# Ranking nanobody variants against an alphaproteobacterial dihydroorotate dehydrogenase

The target was a dihydroorotate dehydrogenase from Alphaproteobacteria, or possibly one domain of it: MAYIYKIVPRNEWVEAEKLGLYNGSDIDAQDGFIHFSQEEQVADTANKHFRNQKDLLLICVDTHALDQNVLKYEISRGGALFPHLYGVLPLKSIVKIQEFLSDENGYFSFKERDD

The starting binder was a nanobody of 119 residues: EVQLVESGGGVVQPGGSLRLSCAASGFTFSENVMSWVRQAPGKGPEWVSSILDIFGTTMYADSVKGRFTISRDNSKNTLYLQMNSLRPEDTALYYCAKDNARGGRFRRSSQGTLVTVSS

Predicted starting complex, target first:
């Protein structure tokens, strides 16, 4: 997979930019790795864990810019493989940042645009 | 289609300054990390600088830190590189890139603008 995605509250991302790297959420810290989504997993993740939340960003990461020894695809929800990063996310790996908005009913959808 | 057009290059003496511009079209400029890359004669591409869209966070190669400043104007879809204290080793073809060129998805899609630093 060339790109993986992280849903991040704006305030967390502001702190990551000040630090020069992203350490993950509190849940990521508890689990010992940063949880990411593949493109087709983004909407489901958002609707299960971020429903009705505002001020979210969707961070697009180029996996080729990551240390392959710490990026693992592991079975999680529904038996699917999810990207897990055992380390910090360097800002040099970020290729796109966008506001991530729900619809009028609080549901998220996502499909990457082909620019 | 993605289009990037660089300008502002030229011949300057060591210690001089230049400001490069990159006009972008064909994609959502404000969402994308933008980068400057340079290629000196006979050498491979070298990443110079990147800028994120949130708060304008910037990153620089060690060789240019303190001398170069990347910036963007999202209202004009334009990326800039202010180059100060230029040195002969800064001589190169400079081009901008959509995406973080340091991240390995490098694709040159533009002509670039030539910077020559010479006595």
């Amino acid at each position: 997979m060339a790109y993986i995605y992280k849903i991040v509250p704006r305030n967390e991302w502001v702190e990551a930019e000040k630090l020069g790297l992203y350490n993950g959420s509190d849940i990521d810290a508890q689990d010992g790795f940063i949880h990411f989504s593949q493109e087709e997993q983004v909407a489901d993740t958002a609707n299960k864990h971020f429903r009705n939340q505002k001020d979210l960003l969707l961070i697009c990461v180029d996996t080729h810019a990551l240390d392959q020894n710490v990026l693992k695809y592991e079975i999680s929800r529904g038996g699917a493989l999810f990207p897990h990063l055992y380390g910090v996310l360097p800002l040099k790996s970020i290729v796109k940042i966008q506001e991530f908005l729900s619809d009028e009913n609080g549901y998220f959808s996502f499909k990457e645009r082909d620019d | 289609e993605v289009q990037l057009v660089e300008s502002g290059g030229g011949v300057v003496q060591p210690g001089g300054s230049l400001r490069l511009s990159c006009a972008a079209s064909g994609f959502t400029f404000s969402e994308n990390v933008m980068s400057w890359v340079r290629q000196a004669p006979g050498k491979g591409p070298e990443w110079v600088s990147s800028i994120l869209d949130i708060f304008g966070t910037t990153m620089y190669a060690d060789s240019v830190k303190g001398r170069f400043t990347i910036s963007r104007d999202n209202s004009k879809n334009t990326l800039y590189l202010q180059m100060n204290s230029l040195r002969p080793e800064d001589t190169a073809l400079y081009y901008c890139a959509k995406d973080n060129a340091r991240g390995g998805r490098f694709r040159r899609s533009s002509q670039g603008t030539l910077v020559t630093v010479s006595s």

Nothing was measured in a laboratory; all structures and effects on binding were computed. Residues are numbered sequentially along each chain, without an antibody numbering scheme.

## The site

The site centred on a target strand, where Val95 and Ile97 made backbone hydrogen bonds with binder Val33 and Glu31, respectively. Binder Glu31 also formed a salt bridge with target Arg113, while binder Leu52 and Ile54 lay against target Ile97.

Along one target helix, Val14 met binder Phe55 and Glu17 hydrogen-bonded to binder Thr57. Along another, target Leu91 met binder Met59, and target Lys92 met binder Asn100 and Arg102. This design was the first running best.

## Round 1: Thr28Tyr and Ile54Glu

Given Thr28Tyr and Ile54Glu, predicted binding dropped. Thr28 had grazed target Arg113 and Asp115, and Ile54 had rested on target Ile97. The variant could not be placed reliably. A charge beside that hydrophobic side chain may have been costly, but neither mutation was tested alone.

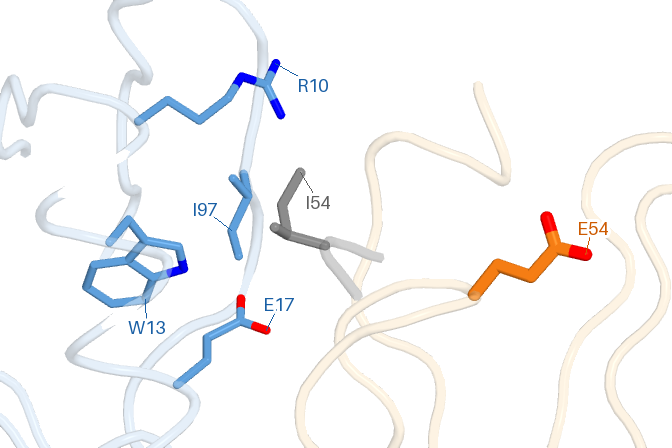
Ile54Glu laid onto the earlier pose, with the old side chain gray, the new one orange, and target Arg10, Trp13, Glu17 and Ile97 blue. Throughout, dashed lines are the polar contacts of just the one model drawn; the discussion ignores those that don't recur across predictions.

## Round 2: Leu52Pro and Thr57Ile

The Leu52Pro and Thr57Ile variant was predicted to bind more weakly than the running best. Its pose was uncertain. Isoleucine lacks the hydroxyl that Thr57 offered target Glu17, and proline may have distorted the backbone where Leu52 met target Ile97.

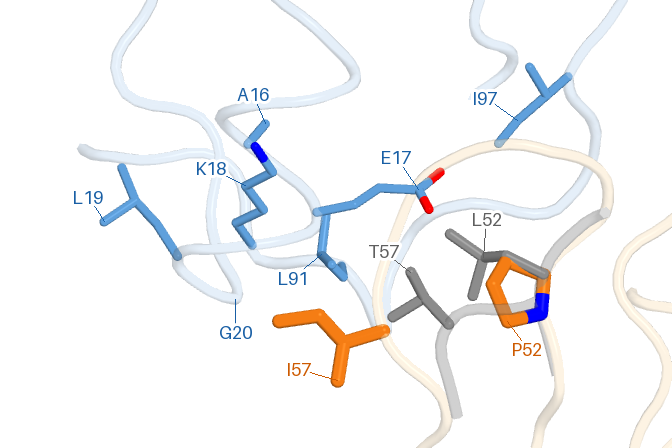
Leu52Pro and Thr57Ile overlaid on the earlier pose, near target Glu17, Leu91 and Ile97.

## Round 3: Phe27Tyr and Arg105Tyr

The computed outcome of Phe27Tyr and Arg105Tyr was a loss of binding. Phe27 had only brushed target Asp115, as Arg105 had target Ala2, Tyr3, Asp62 and His64. With no dependable pose for the variant, these faint contacts left the loss unexplained.

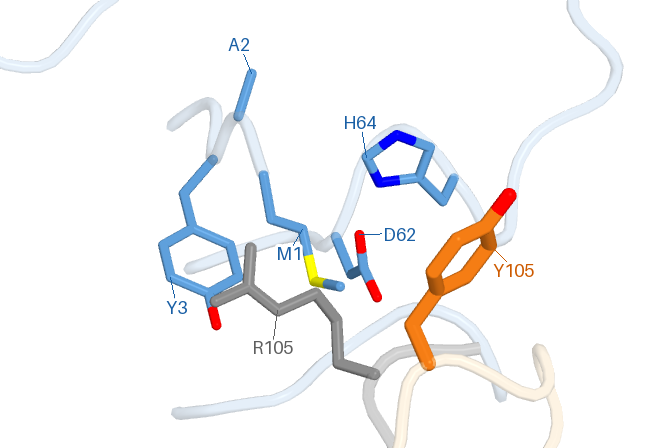
Arg105Tyr beside target Tyr3, Asp62 and His64.

## Round 4: Arg102Asp and Arg105Leu

Once Arg102Asp and Arg105Leu were made, the binder was expected to grip more loosely than the running best. Arg102 had leaned on target Lys92, and Arg105 had lain near target Asp62. No clear pose emerged, though the shift toward negative charge may have been unwelcome near that aspartate.

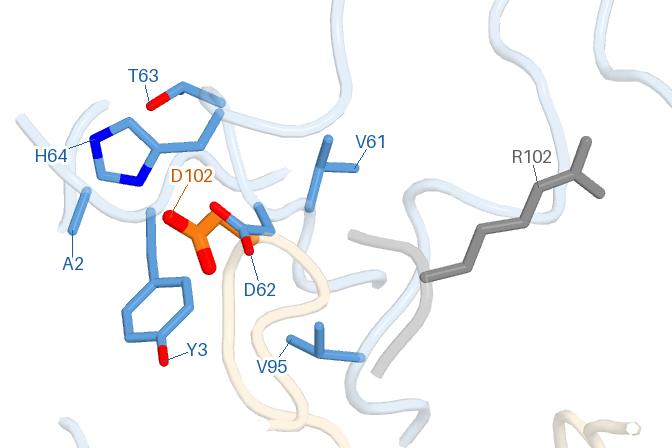
Arg102Asp overlaid on the earlier pose, near target Tyr3, Asp62, His64 and Val95.

## Round 5: Phe27Lys and Asp53Leu

Modelled affinity following Phe27Lys and Asp53Leu turned out lower. The old residues had lightly touched target Asp115 and Ile97, respectively, and the new contacts could not be assigned. Phe27 often supports a nanobody's first binding loop, so lysine may have unsettled it.

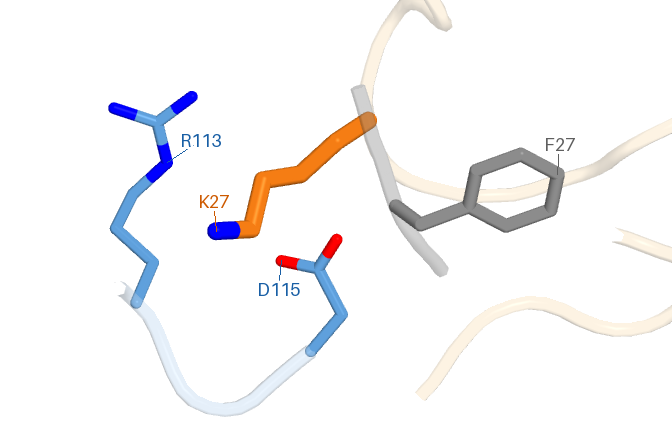
Phe27Lys overlaid on the earlier pose, near target Arg113 and Asp115.

## Round 6: Leu52Lys

With Leu52Lys, predicted binding fell. Leucine had packed against target Ile97, whereas the lysine variant had no trustworthy pose. This single mutation suggested that the spot suited a hydrophobic side chain, since taking a charge out of water is costly.

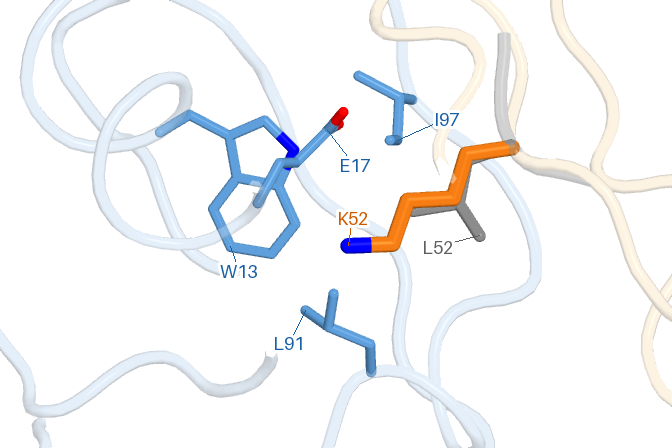
Leu52Lys overlaid on the earlier pose, among target Trp13, Glu17, Leu91 and Ile97.

## Round 7: Arg105Asn

The Arg105Asn variant showed weaker computed binding than the running best. Arginine had just reached the target patch around Asp62 and His64. The shorter, neutral asparagine may have lost an attraction to that aspartate, although its placement was uncertain.

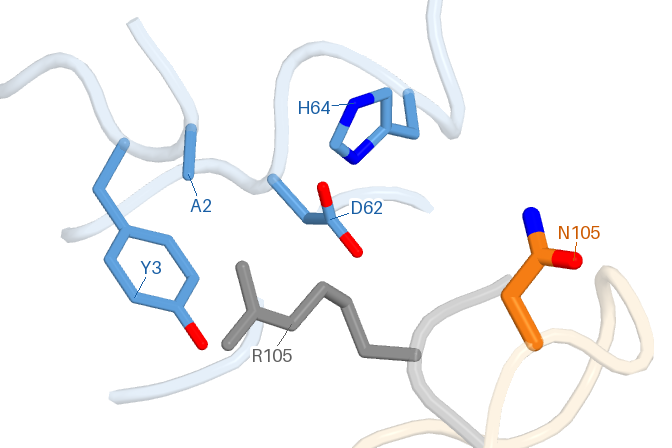
Arg105Asn overlaid on the earlier pose, near target Ala2, Tyr3, Asp62 and His64.

## Round 8: Arg102Ala

The outcome of Arg102Ala was a large gain in predicted binding. Both residues packed against target Lys92, so alanine probably kept the useful contact while removing bulk and repulsion between positive charges. This variant replaced the starting design as the running best.

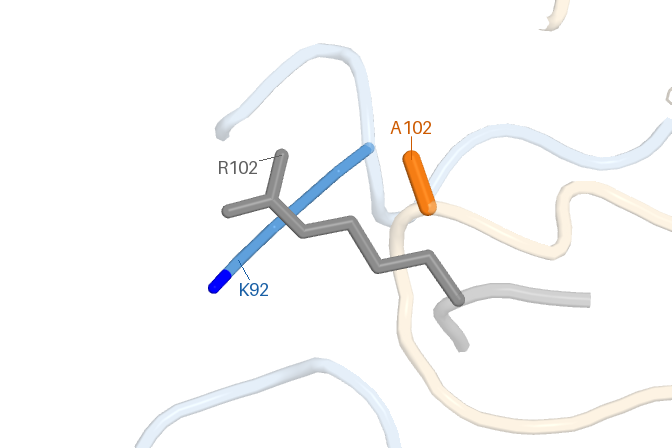
Arg102Ala beside target Lys92.

## Round 9: Lys98Arg and Arg105Lys

With Lys98Arg and Arg105Lys in place, the modelled grip was far looser than that of the running best. Arg98 kept the contact with target Asp115 and added a salt bridge to it. In the running best, however, Arg105 had a hydrogen bond to target Tyr3, a salt bridge with target Asp62 and packing against target His64. Lys105 merely skimmed the histidine, suggesting that charge alone could not replace arginine's branched, hydrogen-bonding tip.

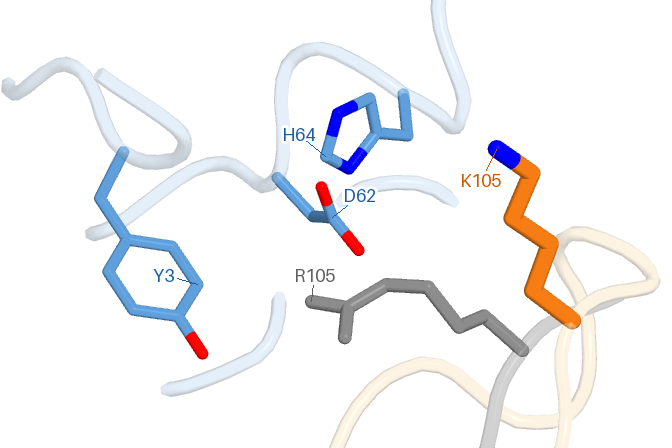
Arg105Lys beside target Tyr3, Asp62 and His64.

## Round 10: Asn100Ile

Predicted affinity after Asn100Ile came out lower. Asparagine had hydrogen-bonded to the target backbone at Leu91, Lys92 and Ile94, which an isoleucine side chain cannot do, and Ile100 only grazed target Val95. Binder Glu31 also lost its hold on the target strand. New contacts, including backbone bonding between binder Ala102 and target Lys92, apparently did not compensate.

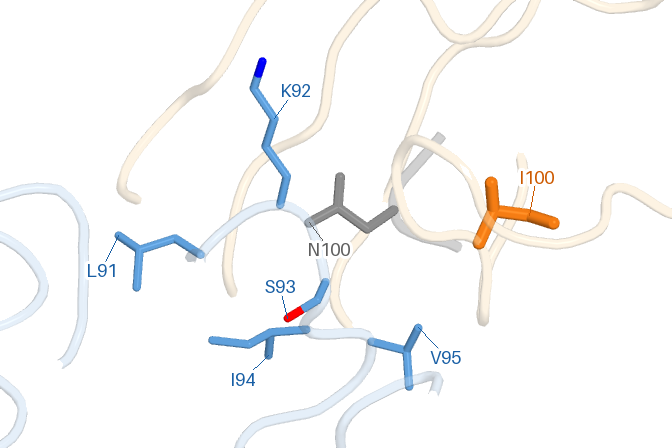
Asn100Ile beside the target segment from Leu91 to Val95.

## Round 11: Gly103Tyr

Given Gly103Tyr, computed binding declined. Tyrosine packed against target Ala65 and Lys92, which glycine had scarcely reached, and binder Asp53 gained a hydrogen bond to the backbone of target Ile97. Yet binder Glu31 lost its own backbone bond to that residue and its contact with target Lys96. The added bulk may have disturbed the strand pairing.

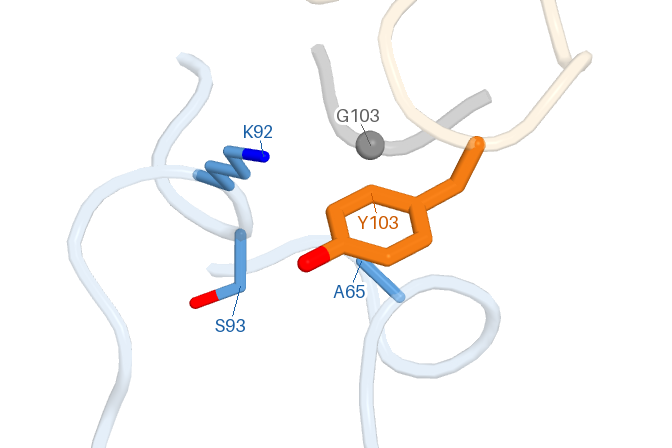
Gly103Tyr beside target Ala65, Lys92 and Ser93.

## Round 12: Phe27Leu

The Phe27Leu variant was predicted to bind far more weakly than the running best. Phe27 had rested against target Asp115, and the variant could not be positioned with confidence. Since leucine is also hydrophobic, the ring's size or shape probably mattered, perhaps in supporting the loop that carried binder Glu31.

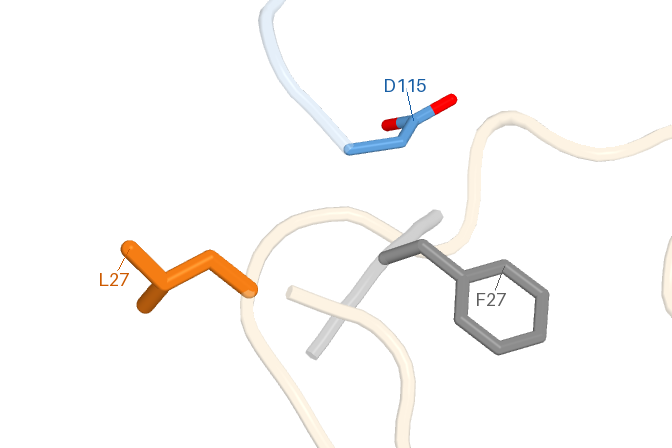
Phe27Leu overlaid on the earlier pose, near target Asp115.

## Round 13: Ser30Phe and Asp53Ile

Ser30Phe and Asp53Ile brought a large loss of modelled binding. Ser30 had made no lasting target contact, and Asp53 had only brushed target Ile97. The new pose was unreliable, so the contacts neither explained the loss nor assigned it to one mutation.

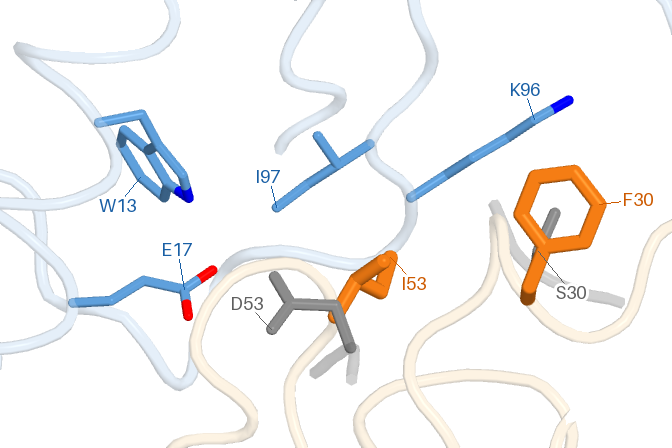
Ser30Phe and Asp53Ile with target Trp13, Glu17, Lys96 and Ile97.

## Round 14: Thr57Asn and Gly103Asp

Once Thr57Asn and Gly103Asp were made, the binder was expected to hold far more loosely than the running best. Asn57 preserved threonine's interactions with target Glu17 and added a hydrogen bond to its backbone. Asp103 packed against target Ala65 but came close to target Asp62, making repulsion between negative charges a plausible cause.

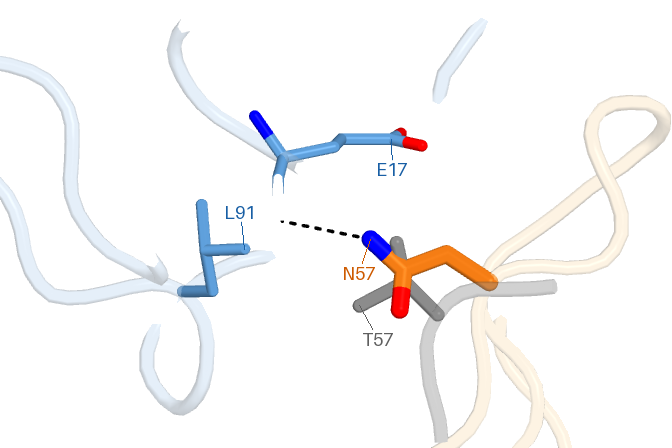
Thr57Asn beside target Glu17 and Leu91.

## Round 15: Asn32Tyr and Ile54Leu

Computed affinity following Asn32Tyr and Ile54Leu turned out higher. Asn32 had made glancing contact with target Val95, Lys96 and Asp115, whereas the longer tyrosine packed against that lysine and hydrogen-bonded to the aspartate. Neither residue at binder position 54 touched the target steadily at this stage, so Tyr32 offered the likelier explanation, though it was not isolated. Both mutations joined Arg102Ala in the running best.

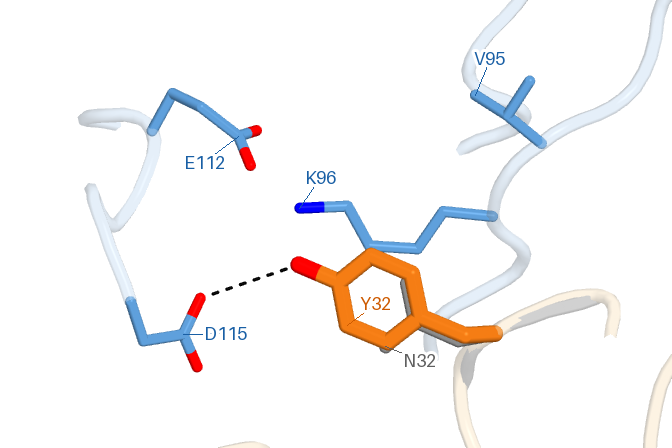
Asn32Tyr beside target Val95, Lys96, Glu112 and Asp115.

## Round 16: Val33Trp and Arg105Leu

With Val33Trp and Arg105Leu, predicted binding dropped steeply. Val33 had fitted against target Ile94 and Val95, and Arg105 against target His64. No convincing pose remained. Tryptophan may have been too large for the backbones to pair, though losing the arginine could also have contributed.

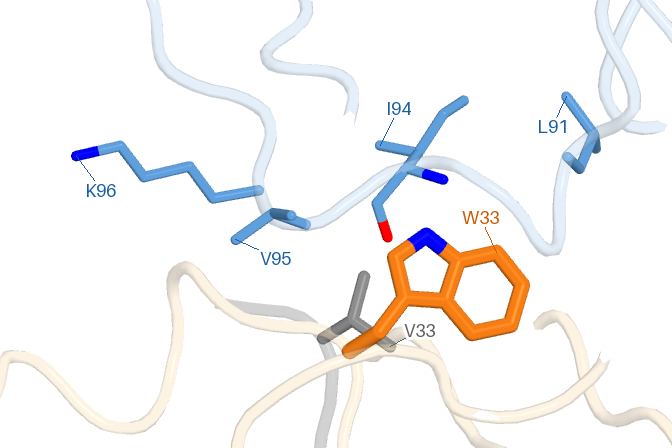
Val33Trp beside target Leu91, Ile94, Val95 and Lys96.

## Round 17: Gly103Ile and Arg105Gln

The Gly103Ile and Arg105Gln variant had weaker modelled binding than the running best. Neither new residue kept a steady target contact, so the packing against target His64 disappeared. Binder Asn100 also lost its hydrogen bonds to target Leu91 and Ile94. These losses seemed to outweigh new packing of binder Tyr32 on target Val95 and binder Trp47 on target Lys92.

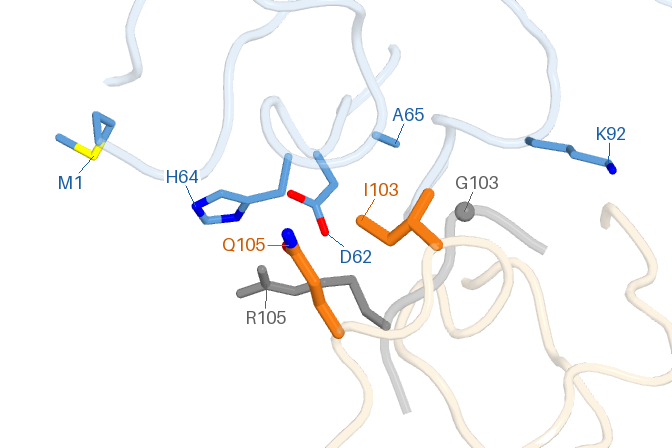
Gly103Ile and Arg105Gln near target Asp62, His64, Ala65 and Lys92.

## Round 18: Thr57Ser and Arg105Tyr

The predicted outcome of Thr57Ser and Arg105Tyr was a large loss of binding. Serine retained the hydrogen bond to target Glu17, while Tyr105 only skimmed target Asp62 and His64. Losing arginine's firmer contact with the histidine was a possible cause, although the contacts did not account for so large a drop.

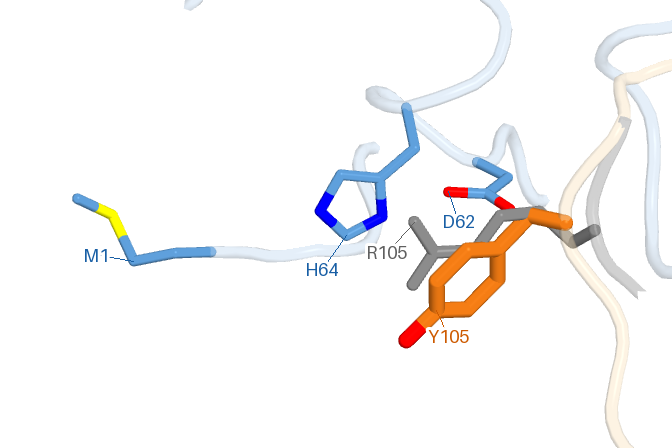
Arg105Tyr beside target Met1, Asp62 and His64.

## Round 19: Thr28Tyr and Asp53Pro

Once Thr28Tyr and Asp53Pro were made, the binder was expected to grip more tightly than the running best. Tyr28 lay against target Arg113, which threonine had hardly reached. Pro53 kept the contact with target Ile97 while removing a negative charge near target Glu17. Binder Leu54 and Phe55 also gained packing against target Ile97 and Arg10, respectively. Better packing and less repulsion may both have helped, and both mutations were carried forward.

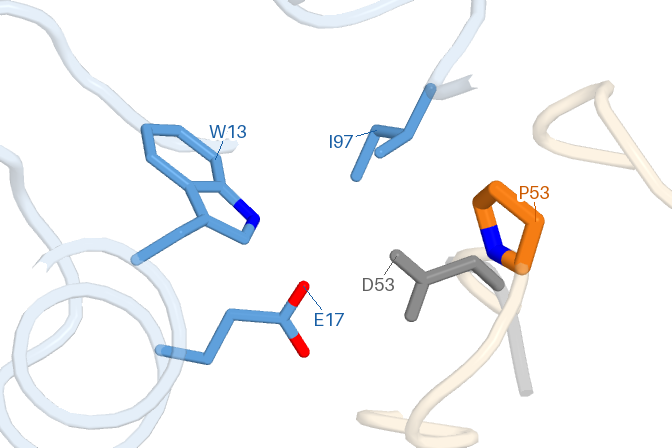
Asp53Pro beside target Trp13, Glu17 and Ile97.

## The final design

The overall best carried Thr28Tyr, Asn32Tyr, Asp53Pro, Ile54Leu and Arg102Ala: EVQLVESGGGVVQPGGSLRLSCAASGFYFSEYVMSWVRQAPGKGPEWVSSILPLFGTTMYADSVKGRFTISRDNSKNTLYLQMNSLRPEDTALYYCAKDNAAGGRFRRSSQGTLVTVSS

Its predicted binding was far stronger than that of the starting design, and its interface was modelled with confidence.

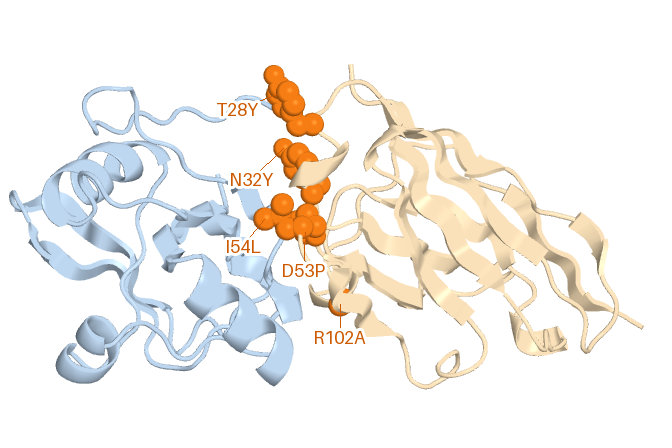
The whole final complex, with the target pale blue, the binder pale orange and the side chains that differ from the start as orange spheres.

## What this target wants from a binder

The predictions favored preserving the backbone pairing of binder Glu31 and Val33 with the target strand, along with Glu31's salt bridge to target Arg113. They also favored asparagine at binder position 100, bonding to the target backbone around Lys92. Variants that gained contacts while loosening these anchors ranked lower.

Around the strand, the preferred binder had Phe27, a Tyr28 against target Arg113, and a Tyr32 against target Lys96, whose hydrogen bond went to target Asp114 in the final model. Nonpolar residues at binder positions 52 to 55 and 59 covered target Trp13, Val14, Leu57, Leu91 and Ile97, while binder Thr57 bonded to target Glu17. The third binding loop fared best with small residues at 102 and 103 and arginine at 105, where every variant with a replacement ranked lower.

The predictions argued against positive charge at binder positions 52 and 102 and bulk at 103. Less certainly, because the mutations came in pairs, they also disfavored bulk at binder position 33 and negative charge at 53, 54 or near target Asp62.